Researcher: The target is a tetratricopeptide repeat protein from Thermoprotei: MEKNESLEEVKQLIDQGKTYYTEGKYSKAEIMYKQALEILKKKYGEHPDVVMVLKKLGLVYEDQGKHFDAENAYKQAQEILRKYSRSGSS

The starting binder is a nanobody: QVQLVESGGGLVQVGGSLRLSCVVSGSVSDDYIMGWYRQAPGKRREMVADIVTDDYTEYAGSVKGRFTISRDNAKKTSYLQMNNVKPEDTGVYYCRLFYSGSYWGQGTQVTVSS

Predicted complex (target, then binder):
């Protein structure tokens, strides 16, 4: 029950972030994606859902002109995906 | 080092189908996100679809249900299957690789004619 409520909250945050991003409201999109990211990291750790939100956050940073932050987000996303793939296949 | 090459663009009639391909070359492991973007004349480049794994894909609302992204890791290739195309799908389609930074292909033109 608690996990279902957290997943619904994450889904709502991501949907709100997408809406803000499409509207060009990048600072608001960033806030939504960061909140979703915090919940997902705590719940799943190194997981594709975390990777997807990091990618979205990177795109927000690009459109804000924050290129260093965007590169860092993409690097984190790839490192998590690499660890996820290796831990599953070892 | 890393290079992306799109292919499969061309002229397609409204309601038709077209399949785009993106081949990744260079020393790249399979732990990357692949995306497809497009740019219509006079518009900003926009996301069309992303794929992390077969179970983790995402689409722009305007293409959901009509386009399908997929990948073949053995061939280091991503595909964008475009079905039921509309005039607004006209543009240059770019594949994008998210790897420790970002890499773009040169793009392939898709033109939807009535």

How does it sit, numbering each chain sequentially rather than by an antibody scheme?

Modeller: All structures and binding effects here are predictions, not experimental findings. The binder's CDR loops lie across the target's helices. Binder Ile33, Val52 and Phe98 cover a largely hydrophobic patch including target Val51, Met52, Leu59 and Tyr74. Salt bridges join binder Asp31 to target Arg82, Asp50 to target Lys55, Glu58 to target Lys18 and Lys56, and Arg96 to target Glu62. This design is the reference until a variant improves on it.

Researcher: True or false: the binder swaps Asp50→Gln + Tyr56→His + Phe98→Trp would boost affinity.

Modeller: False; predicted affinity falls sharply. The salt bridge to target Lys55 is removed and both aromatic side chains change, but without a reliable pose the blame can't be divided.

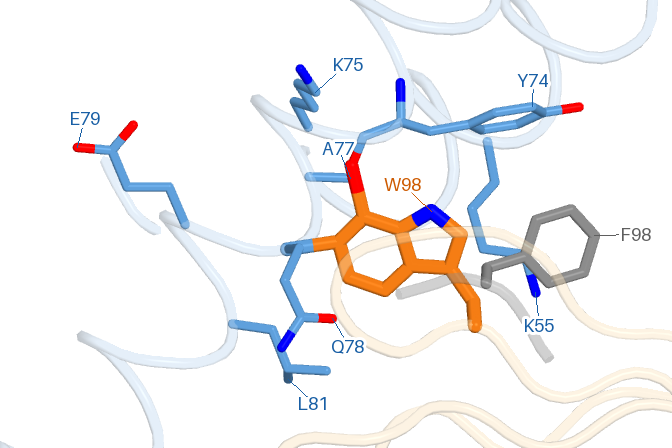
Phe98→Trp near target Lys55, Tyr74 and Gln78, with the old side chain gray, the new orange and target residues blue. In every panel, a dashed line is a polar contact in that particular model; the text counts only contacts that most of the models share.

Researcher: Suppose Glu58→Pro were present. Would this be a poorer binder?

Modeller: Yes, it is predicted to be poorer. Proline touches target Met52 but gives up CDR2's salt bridges to target Lys18 and Lys56. New hydrogen bonds elsewhere apparently don't compensate.

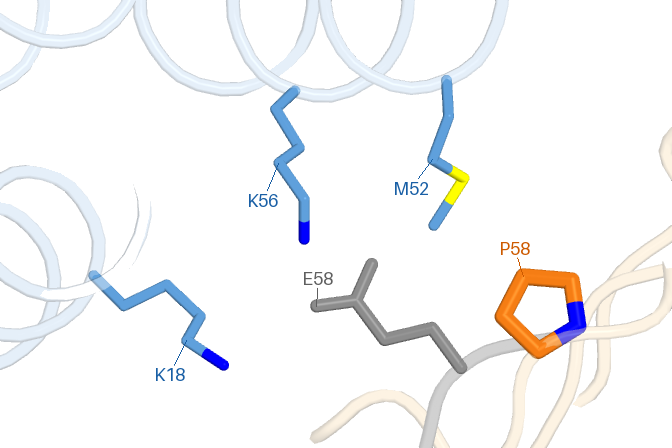
Glu58→Pro near target Lys18, Met52 and Lys56.

Researcher: Does Ser100→Gly, in CDR3, improve binding?

Modeller: Yes, in the prediction. The backbone hydrogen bond to target Gln78 remains, while binder Val52 gains contact with target Pro48 and binder Ser102 with target Tyr74. Glycine's flexibility may let the loop settle. This variant becomes the reference.

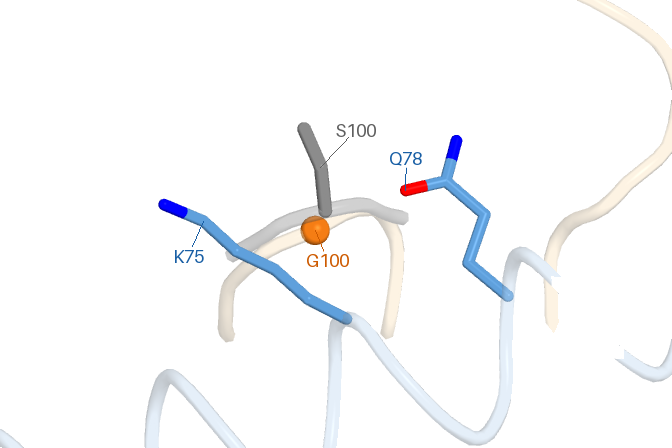
Ser100→Gly near target Lys75 and Gln78.

Researcher: After Ser102→Asn, how well does it bind?

Modeller: Probably far less well. Asparagine keeps target Tyr74 and hydrogen-bonds to target Glu62, but binder Val52 loses target Pro48, and binder Tyr56 its hydrogen bond to target His47. The larger side chain may nudge CDR2 out of position.

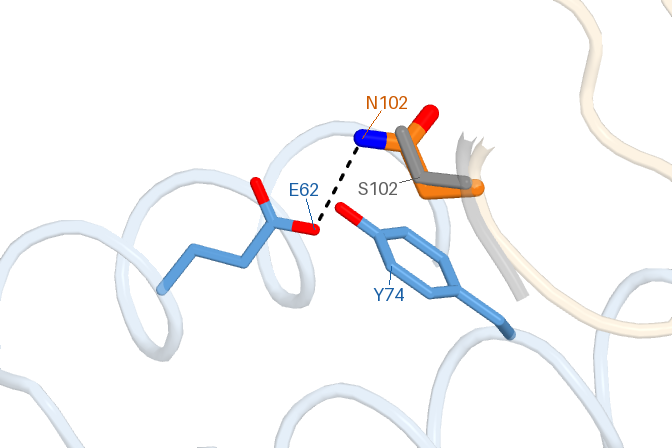
Ser102→Asn beside target Glu62 and Tyr74.

Researcher: If the reference acquires Tyr56→Pro, which way does binding move?

Modeller: Steeply downward, most likely. The tyrosine lies against target His47, Pro48 and Asp49, whereas proline makes no lasting contact. Binder Val52 also loses target Pro48 and Met52, suggesting the ring helps seat CDR2.

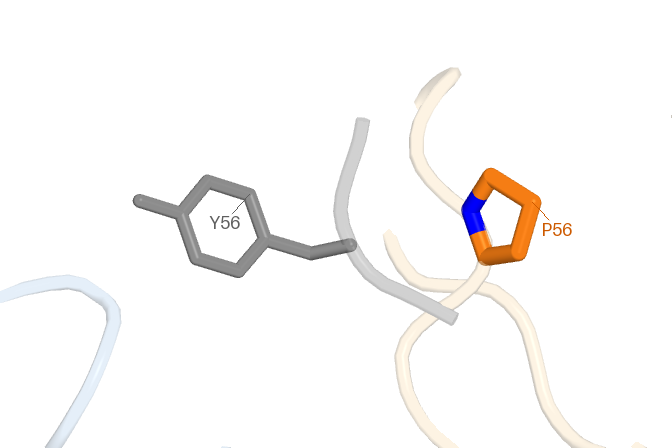
Tyr56→Pro, with the old binder overlaid on the new pose and no target residue close enough to draw.

Researcher: True or false: Asp31→Glu + Tyr32→Phe + Val52→Asn would raise affinity.

Modeller: False; computed affinity drops greatly, and no dependable pose emerges. Asparagine may be too polar for valine's place among target Pro48, Val51, Met52 and Leu81, though the CDR1 swaps could contribute.

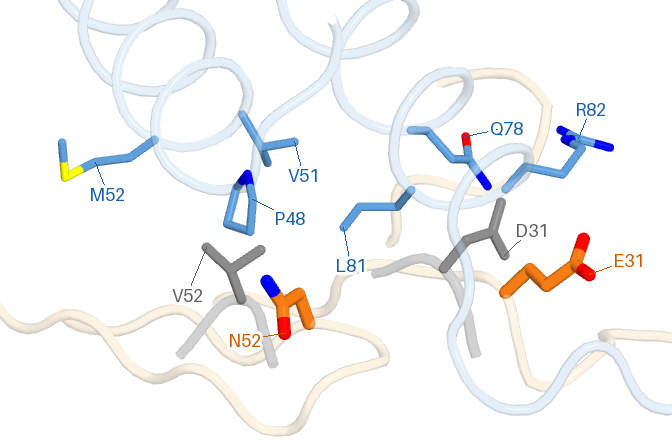
Val52→Asn and Asp31→Glu near target Val51, Met52, Leu81 and Arg82.

Researcher: Suppose Phe98→Leu were present. Would binding suffer?

Modeller: Yes, it is expected to weaken. Leucine still meets target Lys55 and Tyr74 but misses Leu59, so the broader ring probably fills this space better.

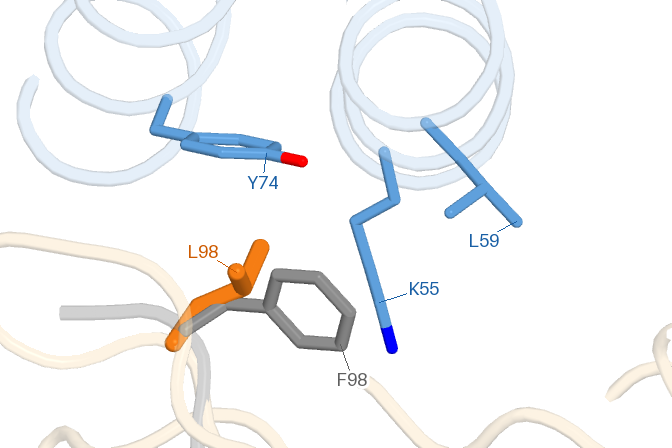
Phe98→Leu among target Lys55, Leu59 and Tyr74.

Researcher: Does Asp31→Tyr + Gly101→His + Ser102→Asp improve binding?

Modeller: No, modelled binding is much worse, with no trustworthy pose. Losing the salt bridge to target Arg82 could hurt, as could placing an acid near target Glu62, but neither is isolated.

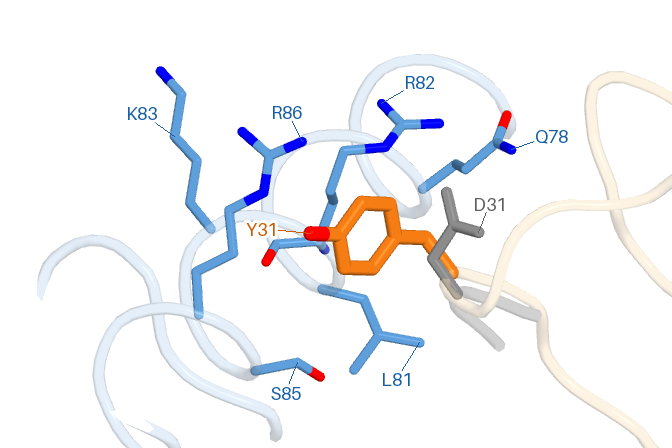
Asp31→Tyr overlaid on the earlier pose, near target Gln78, Leu81 and Arg82.

Researcher: After Ile33→Glu + Asp50→Pro + Gly101→Asn, how well does it bind?

Modeller: Probably less well. Binder Glu33 takes over the salt bridge to target Lys55 but lacks isoleucine's contact with target Val51. The pose shifts, and binder Asp31 no longer rests against target Gln78 and Arg82. Relocating the charge seems insufficient in this combination.

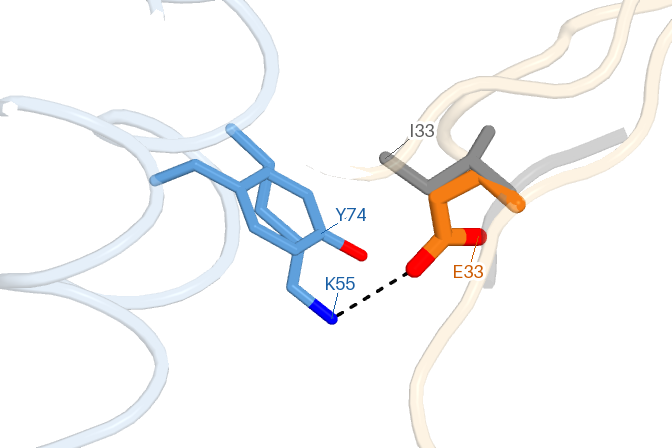
Ile33→Glu near target Lys55 and Tyr74, with the old binder overlaid on the new pose.

Researcher: If the reference acquires Val28→Ile + Asp54→Pro + Gly101→Arg, where does binding go?

Modeller: Upward, most likely. Binder Arg101 rests against target Glu71, which glycine only grazes, and their opposite charges may help. Binder positions 28 and 54 make no stable contact before or after, but could shape the loops, so no single swap gets the credit. All three join Gly100 in the reference.

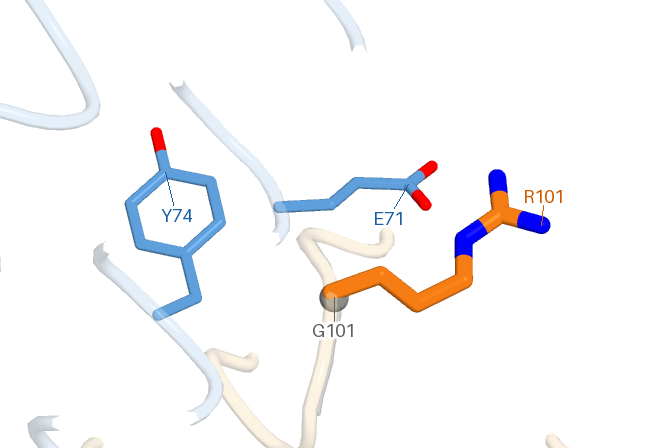
Gly101→Arg beside target Glu71 and Tyr74.

Researcher: True or false: Ser102→Gly would boost affinity.

Modeller: False; predicted affinity goes down. Serine sits against target Tyr74, while glycine scarcely reaches it, so even this small side chain seems useful.

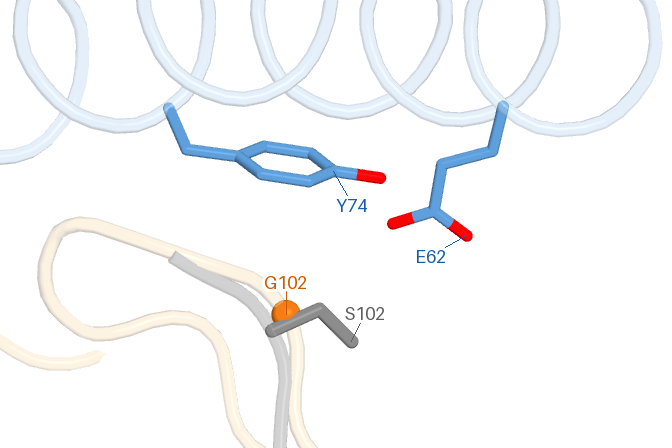
Ser102→Gly near target Glu62 and Tyr74.

Researcher: Suppose Asp50→Ile + Arg96→Pro + Phe98→Leu were present. Would the binder be poorer?

Modeller: Yes, far poorer by prediction. It adopts a different pose, with binder Pro96 and Leu98 against target Tyr84. The original salt bridges to target Lys55 and Glu62 are gone, and may be part of what orients the binder.

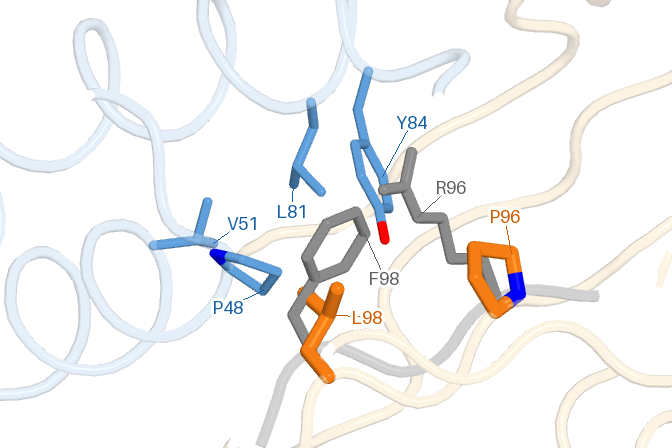
Phe98→Leu and Arg96→Pro near target Pro48, Val51 and Tyr84, with the old binder overlaid on the new pose.

Researcher: Does Tyr56→Trp improve binding?

Modeller: No, computed binding worsens. Tryptophan reaches target Met52 but loses target His47, and binder Val52 parts from target Pro48 and Val51. Tyrosine's size and hydrogen bonding appear to fit better.

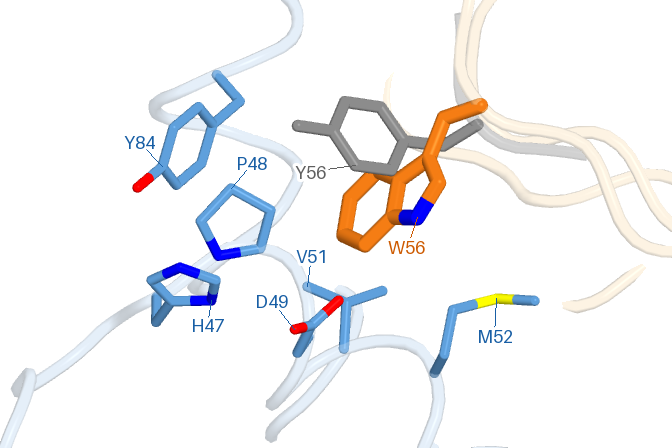
Tyr56→Trp near target His47, Pro48, Asp49 and Met52.

Researcher: After Asp50→Gln alone, how well does it bind?

Modeller: Probably far less well, and no convincing pose remains. Glutamine is longer and neutral, so it cannot keep the salt bridge to target Lys55. This swap could by itself account for the earlier drop alongside Tyr56→His + Phe98→Trp.

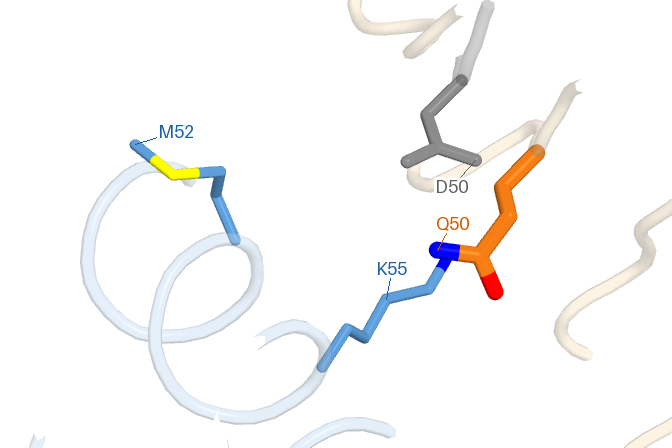
Asp50→Gln beside target Met52 and Lys55.

Researcher: If the reference acquires Ser29→Thr, which way does binding move?

Modeller: Probably nowhere. Neither side chain holds a target contact at this CDR1 position, and the reference keeps serine.

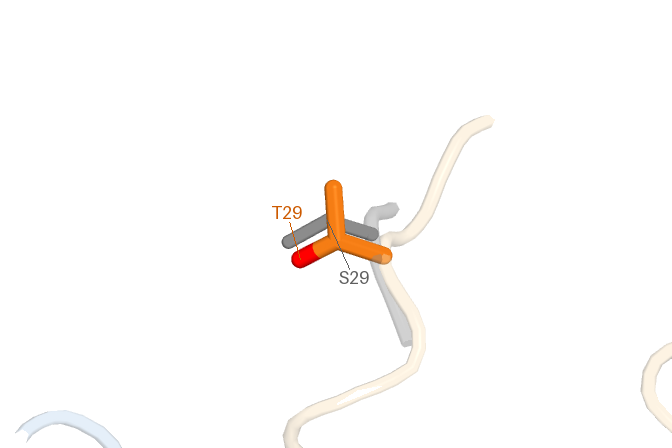
Ser29→Thr, with no target residue close enough to draw.

Researcher: True or false: Tyr99→Asn would increase affinity.

Modeller: False; modelled affinity falls steeply. The ring's contact with target Gln78 gives way to a backbone hydrogen bond, and binder Arg101 loses target Glu71. Tyrosine may brace CDR3.

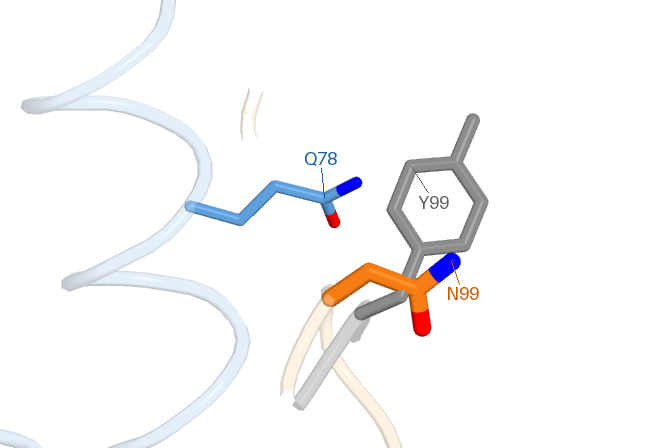
Tyr99→Asn beside target Gln78.

Researcher: Suppose Gly100→Arg were present. Would binding weaken?

Modeller: Yes, that is the prediction. Arginine keeps the backbone hydrogen bond to target Gln78 and reaches target Lys75, but binder Arg101 again loses target Glu71. Since glycine also beats serine, this turn may be best without a side chain.

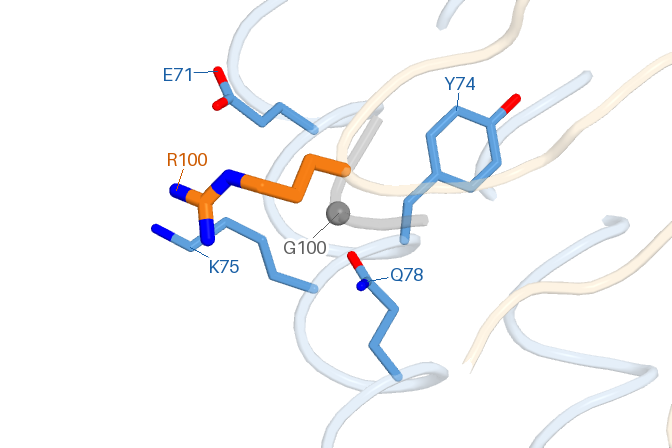
Gly100→Arg near target Glu71, Lys75 and Gln78.

Researcher: Which design comes out best overall?

Modeller: The one carrying Val28→Ile + Asp54→Pro + Ser100→Gly + Gly101→Arg: QVQLVESGGGLVQVGGSLRLSCVVSGSISDDYIMGWYRQAPGKRREMVADIVTPDYTEYAGSVKGRFTISRDNAKKTSYLQMNNVKPEDTGVYYCRLFYGRSYWGQGTQVTVSS

It is predicted to bind far better than the start, with moderate confidence in the interface. Its framework Arg44 also hydrogen-bonds to target Tyr26 and forms a salt bridge with target Asp63.

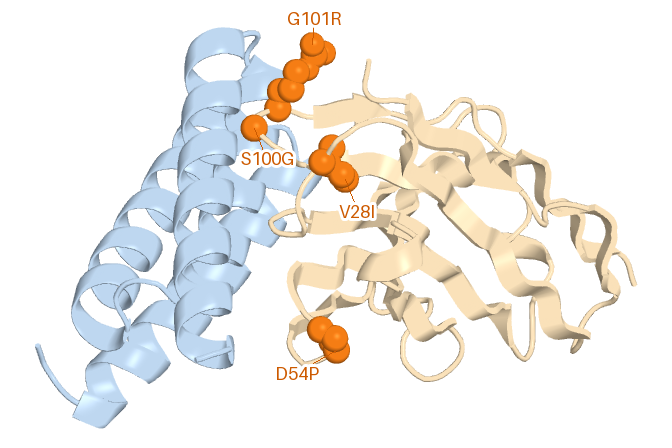
The final complex, with the target pale blue, the binder pale orange and changed side chains as orange spheres.

Researcher: What does this target want from a binder?

Modeller: The predictions favor a hydrophobic center with matched charges. On the binder, that means Ile33, Val52 and a full ring at Phe98, with Asp50 facing target Lys55 and Glu58 facing target Lys18 and Lys56. Binder Asp31, Arg96 and Arg101 also meet opposite charges, though they, like Ile33 and Val52, change only in combinations.

They also favor tyrosines at binder positions 56 and 99, glycine at 100 and serine at 102. Avoid neutralizing the interface acids, shrinking the contacting rings, or adding bulk at 56, 100 or 102, where a new local contact comes with losses elsewhere.